The target is a bacterial muconolactone isomerase domain-containing protein.

Target sequence: MTDQSPASAGRASAFPPVPTTKVLAIARLLAPLTPEQRKTILSEEVPDTVRLFLAGKIDQWWSQQNGNGPVFLMNVTSVAEALALLSALPLGQNGLMEFDFLELGPLRPLHLLLSQGWAKEG

Starting minibinder: SKEELLDELYELIEEGTEESLDEAADILFDYLFGGVDEPIEFTAEELENIVNAYEEKKEKRKNQ

Here is the predicted structure of the unmutated complex.
């Protein structure tokens, strides 16, 4: 699949849009988990999330210091794929956690570094 | 330290009670997602081994 939508890069840019190679998923825990919810949900949430990591779908993960839950850097190329994986987890299935998504790709100025010659021979 | 954390997790899993397994899951959740100031980097092998051990003990409890 090589189709990129050039219309999605509506800003004036002198270089081509970069592909989406990862998706950042920022959790919003909708309410603090009760002790009962921690007991019944985390017993499946933890192994299910680790299985996503071992399958290569989660690249890195962090907690937010504000208590809203994890941030996942996901090895997927679309928000739809990220949402499908995360909404299948128990916290999502129970309507307790939602995510905001950012599509990410290679840093746009990097090709400028190669073409402008400032990366000199070592 | 990671070694101390792994030892604690495996001791809880080996005990195998409902309460010890819940505690192991809670501790692992906090280190994986809880934003501790001293992050622990688990290897894929360490995570797989911990989760396999945990799930095996949970399955044995269900089979009584």
């Amino acid at each position: 699949m090589t189709d990129q939508s050039p219309a999605s890069a509506g800003r004036a840019s002198a270089f081509p849009p970069v592909p989406t190679t990862k998706v950042l998923a920022i959790a919003r825990l909708l309410a603090p988990l009760t002790p009962e919810q921690r007991k019944t949900i985390l017993s499946e949430e933890v192994p299910d999330t680790v299985r996503l990591f071992l399958a290569g779908k989660i690249d890195q993960w962090w907690s937010q210091q504000n208590g809203n839950g994890p941030v996942f850097l996901m090895n997927v190329t679309s928000v739809a794929e990220a949402l499908a994986l995360l909404s299948a987890l128990p916290l999502g299935q129970n309507g307790l956690m939602e995510f905001d998504f950012l599509e990410l790709g290679p840093l746009r100025p990097l090709h400028l570094l190669l073409s402008q010659g400032w990366a000199k021979e070592g | 330290s990671k070694e101390e954390l792994l030892d604690e997790l495996y001791e809880l899993i080996e005990e195998g009670t409902e309460e010890s397994l819940d505690e192991a899951a809670d501790i692992l959740f906090d280190y994986l997602f809880g934003g501790v100031d001293e992050p622990i980097e688990f290897t894929a092998e360490e995570l797989e081994n911990i989760v396999n051990a945990y799930e095996e003990k949970k399955e044995k409890r269900k089979n009584q």

All structures and binding outcomes here are computer predictions, not measurements.

## Step 1: F29L+N52V

F29L+N52V seemed to hurt predicted binding. The pair shrank an aromatic side chain in the binder's second helix and replaced a polar one in its third with valine. Neither the starting design nor the variant settled into a reliable position on the target, so there were no contacts to explain the drop. The starting design remained the template, the best design so far and the base for the next swaps.

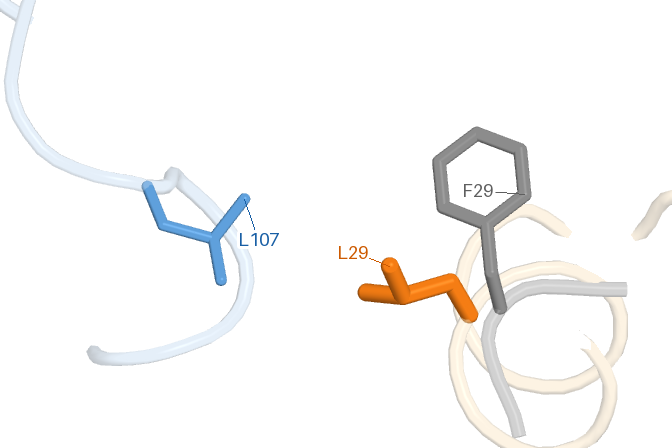
F29L near target Leu107, with the old binder laid onto the new pose, the old side chain gray, the new one orange and target residues blue. Each close-up shows one of several predicted models, with close polar atoms joined by dashes; the text counts only contacts that most of the models share.

## Step 2: A25P+D37P

The predicted effect of A25P+D37P was strongly favorable. The binder now had a well-defined pose, with Pro25, in its second helix, resting against target Leu42, Ser43 and Val46. Proline's compact, nonpolar ring plausibly suited that helical surface. Pro37 made no lasting contact, though it may have stiffened its loop, so the credit could not be divided. Both swaps entered the template.

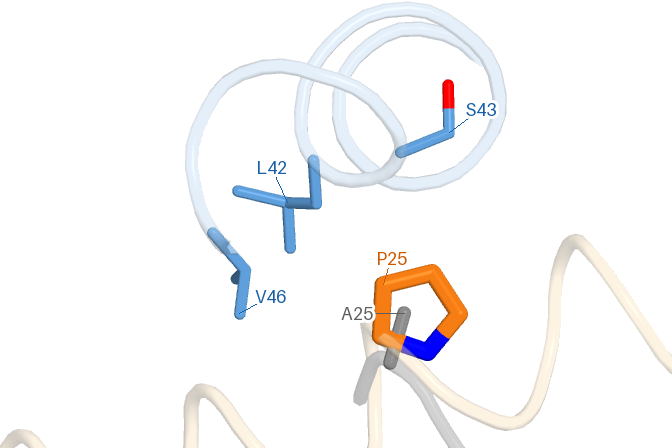
A25P beside target Leu42, Ser43 and Val46.

## Step 3: E11S+E48K

With E11S+E48K, predicted affinity was lower than the template's. Binder position 11, in the first helix, stayed clear of the target. Position 48, in the third, lay against target Leu54 as either glutamate or lysine. The contacts did not explain the loss, and the pair was dropped.

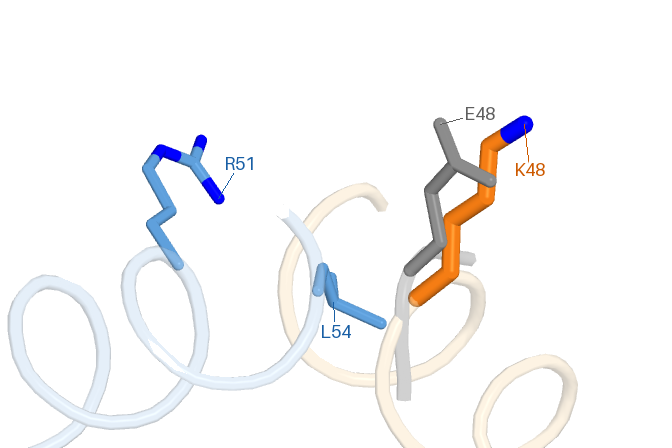
E48K with target Arg51 and Leu54.

## Step 4: D30N+E55H

D30N+E55H seemed to hurt modelled binding badly, leaving no dependable pose. Binder Asp30 had formed a salt bridge with target Arg38. Binder Glu55 had formed another with target Arg51 and leaned on Pro47, although it also sat near the like-charged Asp48. Removing both negative charges probably cost the binder its attraction to those arginines.

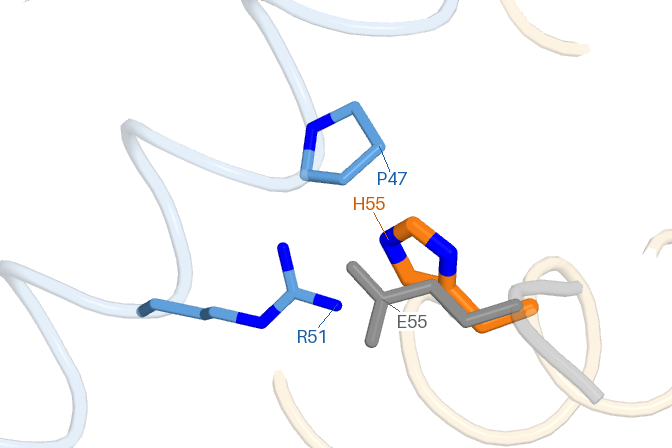
E55H with target Pro47 and Arg51.

## Step 5: G35F+E48K

G35F+E48K had a favorable effect on predicted binding. The binder's Gly35, in a loop, had made no stable contact, whereas Phe35 reached target Leu29 and the loop residues Asn68 and Gly69. Lys48 kept the contact with target Leu54. Meanwhile, binder Glu55 lost both its bridge to Arg51 and its awkward proximity to Asp48.

Since E48K had also been part of the losing pair in step 3, the new aromatic packing was the likelier source of the gain. Both swaps were carried forward.

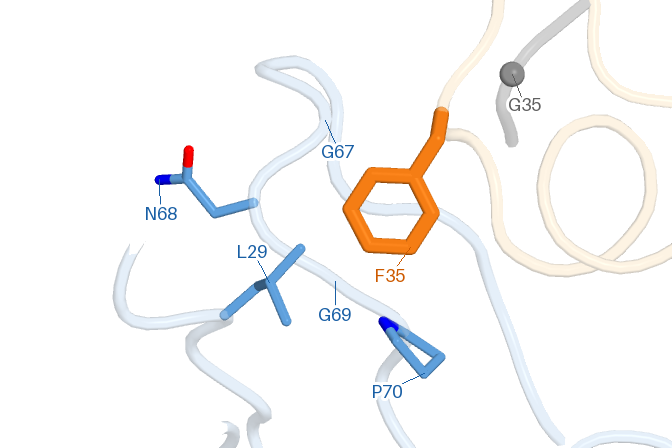
G35F with target Leu29 and the stretch from Gly67 to Pro70.

## Step 6: F29K+F35Y

Predicted affinity was far lower for F29K+F35Y, which could not be placed reliably. Binder Phe29 had nestled among target Leu33, Leu42, Val46 and Leu91, an oily patch where a charged lysine would be expected to fare poorly. Tyr35 added a hydroxyl to the ring that had met target Leu29, and its own effect could not be separated.

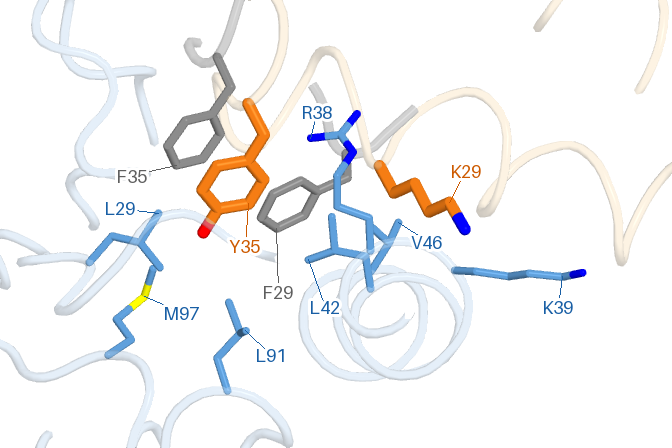
F29K and F35Y amid target residues including Leu29, Leu42, Val46 and Leu91.

## Step 7: F33N+K58H

F33N+K58H appeared to do serious harm to predicted binding. Binder Phe33, in the second helix, had fitted against target Thr49, Trp61, Pro70 and Phe72, but the small, polar Asn33 reached only Pro70. In the third helix, His58 gave up Lys58's salt bridge to target Glu44. Binder Glu55 regained its bridge to Arg51, which apparently could not offset these losses.

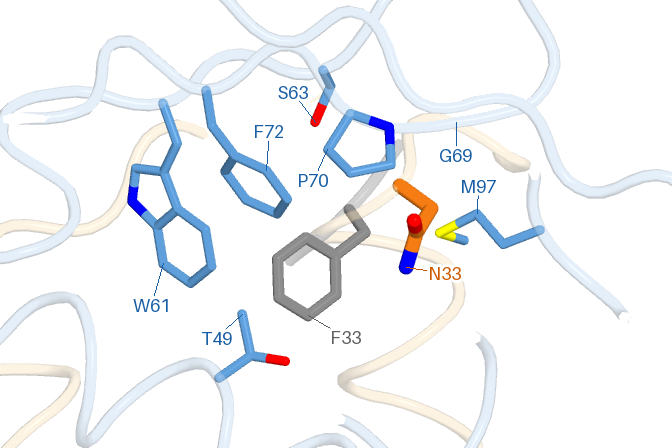
F33N among target residues including Thr49, Trp61, Pro70 and Phe72.

## Step 8: P25A+K48Q

The computed effect of P25A+K48Q was unfavorable. Returning binder position 25 to alanine kept the contact with target Leu42 but lost Ser43 and Val46, while Gln48 still touched Leu54. Binder Phe33 also traded target Trp61 and Phe72 for Glu45 and Met97, and Glu55 bridged to Arg51. The thinner packing fitted the idea that Pro25 had contributed in step 2, though neither step tested it alone.

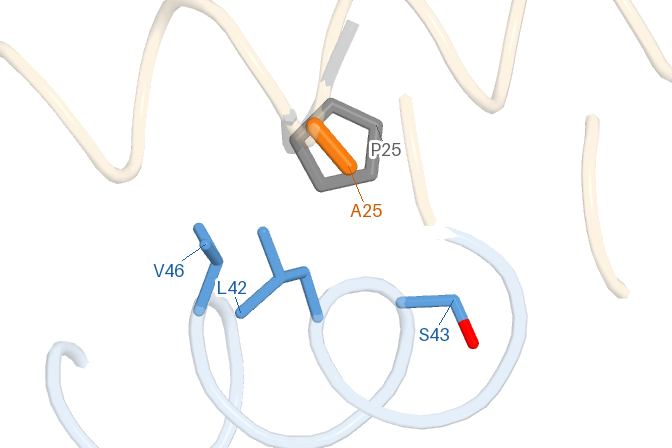
P25A beside target Leu42, Ser43 and Val46.

## Step 9: D22W+F35S

D22W+F35S came out below the template in predicted affinity. Binder Trp22 lay against target Lys39, as Asp22 had. Ser35, however, only grazed Gln64, Gln65 and Gly67, where Phe35 had packed against Leu29, Asn68 and Gly69. Binder Leu32 gained a backbone hydrogen bond to target Ser63, but Leu47 slipped off Val50. As in step 5, a large ring at position 35 looked useful.

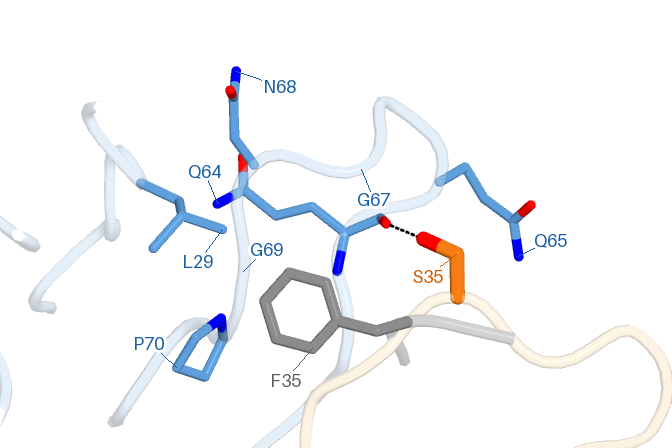
F35S with target Leu29, Gln64, Gln65 and the stretch from Gly67 to Pro70.

## Step 10: D22N+N52P

D22N+N52P seemed to damage predicted binding severely, and the pose became uncertain. Asn22 removed a binder charge beside target Lys39. Pro52 removed the side chain that had hydrogen-bonded to target Arg51, and may also have distorted the binder's third helix, since proline lacks the backbone NH that helices rely on.

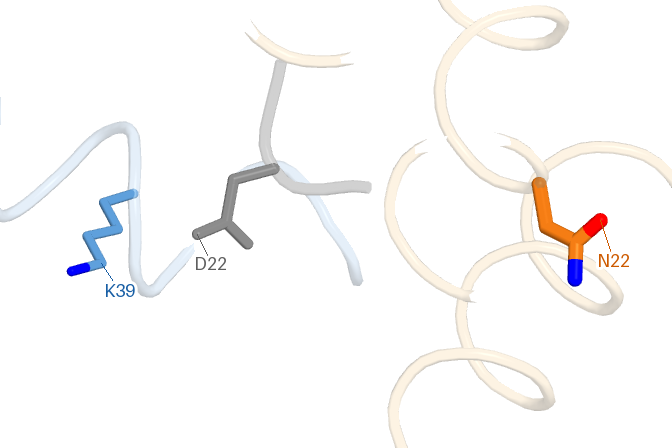
D22N near target Lys39, with the variant laid onto the template's pose.

## Step 11: E18I+K58Y

E18I+K58Y was strongly unfavorable for modelled binding and gave no trustworthy pose. Binder Glu18 had only brushed target Lys39, while Lys58 had paired with target Glu44. That salt bridge had also vanished in step 7, so the charge may have mattered, but both times another swap came along.

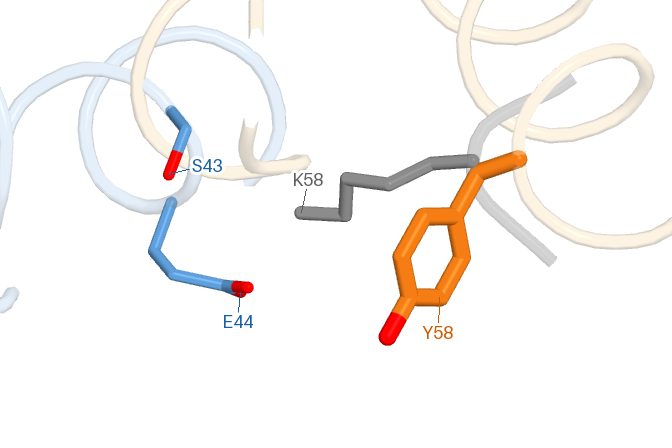
K58Y near target Ser43 and Glu44, with the variant laid onto the template's pose.

## Step 12: D22E+D30M

Expected affinity fell far below the template's with D22E+D30M, and the binder's placement was unresolved. Glu22 kept the negative charge next to target Lys39 and merely lengthened the side chain. Met30 could not replace Asp30's salt bridge to target Arg38, making it the more obvious suspect.

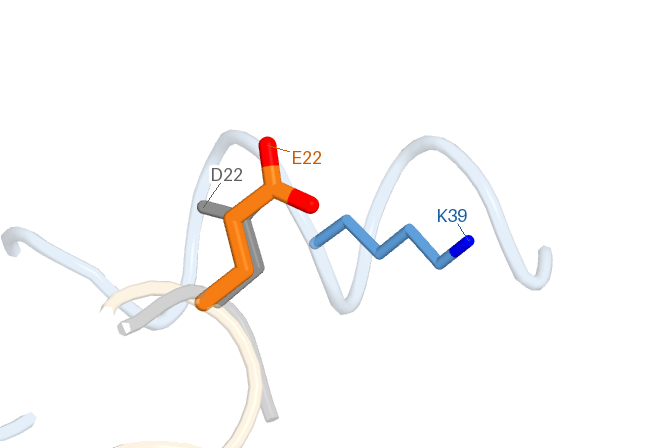
D22E beside target Lys39.

## Step 13: F29L+F33Y

F29L+F33Y seemed to hurt predicted binding greatly, with no convincing pose remaining. Both swaps changed well-packed rings on the binder's second helix. Leu29 was still hydrophobic but perhaps too small to span the patch around target Leu42, Val46 and Leu91. Tyr33 brought a hydroxyl to the site by target Thr49 and Phe72. This pair alone could not show which was responsible.

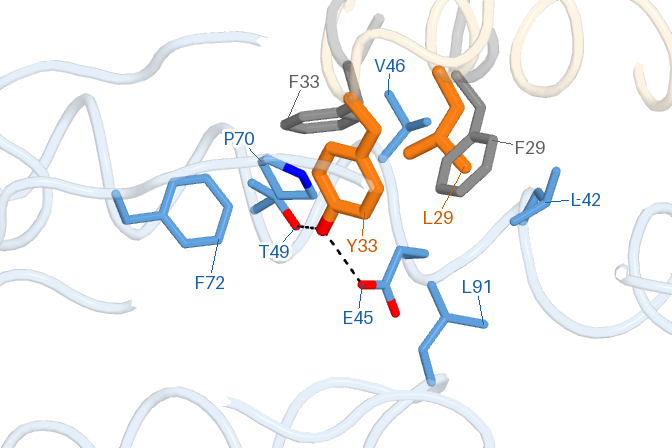
F29L and F33Y with target Leu42, Glu45, Val46, Thr49, Pro70, Phe72 and Leu91.

## Step 14: D26Y+L47F

The predicted effect of D26Y+L47F was sharply unfavorable, and the model lost its clear pose. Binder Asp26 had held target Arg38 through both a salt bridge and a backbone hydrogen bond, and tyrosine could not supply the charge. Binder Leu47 had sat against target Val50, Phe53 and Trp61, where a rigid phenylalanine may have been too bulky.

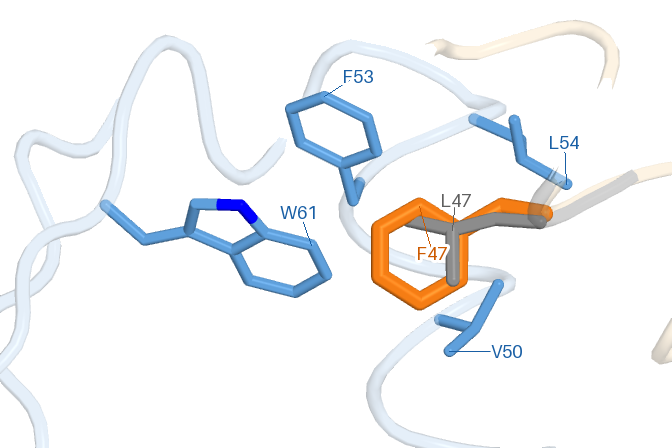
L47F near target Val50, Phe53, Leu54 and Trp61, with the variant laid onto the template's pose.

## Step 15: E18Q+P25Y

For E18Q+P25Y, computed affinity was lower than the template's. Binder Gln18 lost a marginal contact with target Lys39. Tyr25 kept Ser43 and Val46 but exchanged Leu42 for Pro47. Although some new packing appeared on target Arg38 and Glu45, binder Asp26 lost its backbone hydrogen bond to Arg38, and Phe33 left Trp61 and Phe72. The larger ring may have nudged the whole helix out of place.

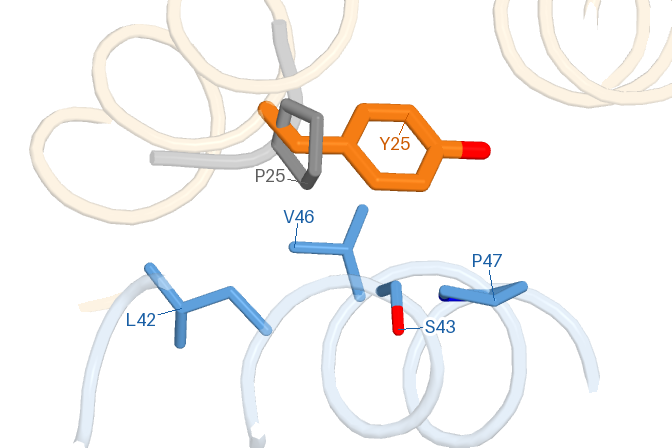
P25Y with target Leu42, Ser43, Val46 and Pro47.

## Step 16: F29S+D30E

F29S+D30E appeared very harmful to predicted binding and left the pose in doubt. Binder Ser29 offered almost nothing to the target leucines and valine that Phe29 had covered. Glu30 kept the charge that had paired with target Arg38, though at a longer reach. Lysine, leucine and serine at position 29 had now all accompanied large losses, suggesting a need for the aromatic ring.

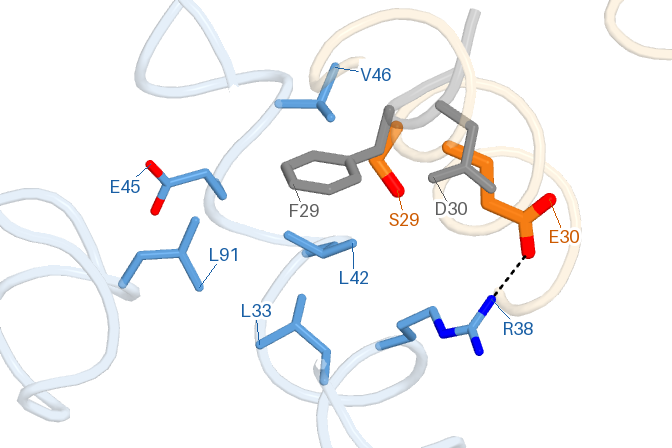
F29S and D30E with target Leu33, Arg38, Leu42, Glu45, Val46 and Leu91.

## Step 17: F33Y+N52D

F33Y+N52D was favorable for predicted binding. Binder Tyr33 retained the packing on target Thr49, Pro70 and Phe72, let go of Trp61, and added Glu45 and Met97. It also hydrogen-bonded to Glu45 and Thr49, so the site had polar partners for a hydroxyl. Binder Asp52 turned a hydrogen bond with target Arg51 into a salt bridge, Glu55 bridged to the same arginine, and Ala44 met target Phe53.

Either swap could have driven the gain, and both joined the template. In hindsight, F29L looked the likelier culprit in step 13.

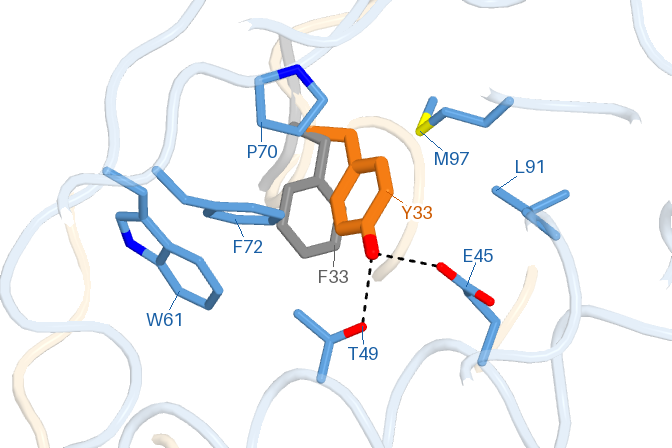
F33Y among target Glu45, Thr49, Trp61, Pro70, Phe72, Leu91 and Met97.

## Step 18: D22L+L32Y

Predicted affinity was much lower with D22L+L32Y, despite new contacts. Binder Leu22 packed against target Lys39, which Asp22 had only skimmed in this template. Tyr32 kept Leu32's contact with target Trp61, added Thr49 and made a backbone hydrogen bond to Ser63. But binder Phe29 lost target Glu45 and Leu91, and Tyr33 lost its packing on Glu45. The extra bulk may have unseated these neighboring rings, and the pair was dropped.

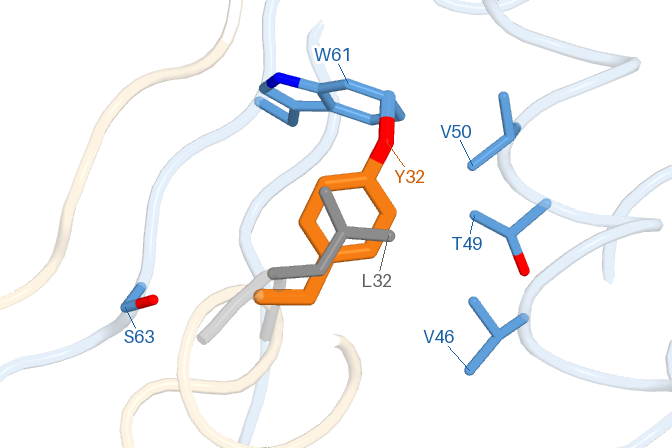
L32Y with target Val46, Thr49, Val50, Trp61 and Ser63.

## Step 19: L28I+V51Y

L28I+V51Y seemed to weaken modelled binding drastically, with no secure pose. Binder Leu28 had rested on target Val46, and binder Val51 on Pro47 and Val50. Isoleucine branches closer to the backbone and tyrosine is far larger than valine, so either could have spoiled a close fit against the target helix.

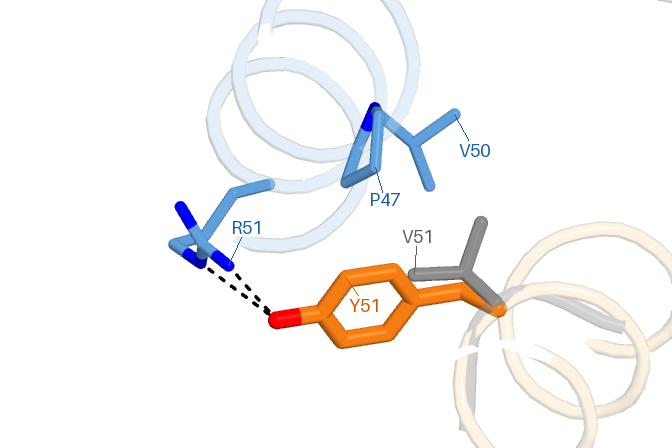
V51Y with target Pro47, Val50 and Arg51.

## What the target wants

The best design came from step 17 and carried A25P+F33Y+G35F+D37P+E48K+N52D. It had a confidently modelled interface and far better predicted binding than the start.

Final sequence: SKEELLDELYELIEEGTEESLDEAPDILFDYLYGFVPEPIEFTAEELKNIVDAYEEKKEKRKNQ

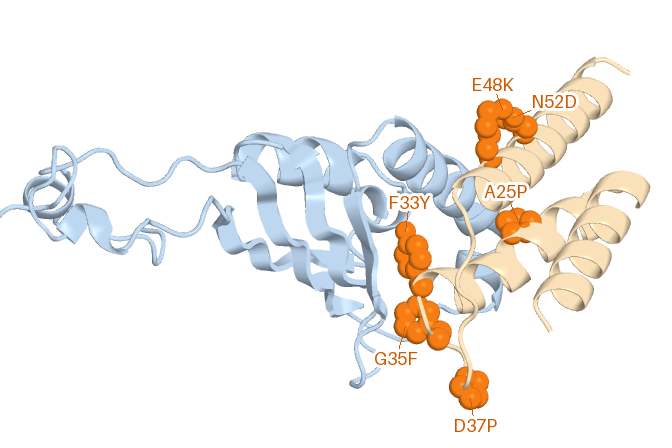
The final complex, with the target pale blue, the binder pale orange and side chains that differ from the start as orange spheres.

The predictions favor a hydrophobic center built on the binder's second helix and the loop after it, though every swap was judged as part of a pair. That means a compact proline at 25 against target Leu42, Ser43 and Val46, and phenylalanine at 29 in the leucine-rich patch. Position 33 suits an aromatic ring by target Pro70 and Phe72, with tyrosine able to hydrogen-bond to Glu45 and Thr49. Phenylalanine at 35 extends the packing to target Leu29 and the nearby loop.

Around these, the predictions favor keeping the binder's aliphatic Leu28, Leu32, Leu47 and Val51, which cover target Val46, Pro47, Val50, Phe53 and Trp61. Binder Ala44, Lys48 and Tyr54 add further packing along the same target helix. Acidic side chains suit the target's arginines, with binder Asp26 and Asp30 facing Arg38, and Asp52 and Glu55 facing Arg51.

The changes to avoid, by the same predictions, are shrinking the rings at binder positions 29, 33 and 35, removing the acids that face the arginines, putting proline at 52, and crowding bulky aromatics into 25, 32, 47 or 51.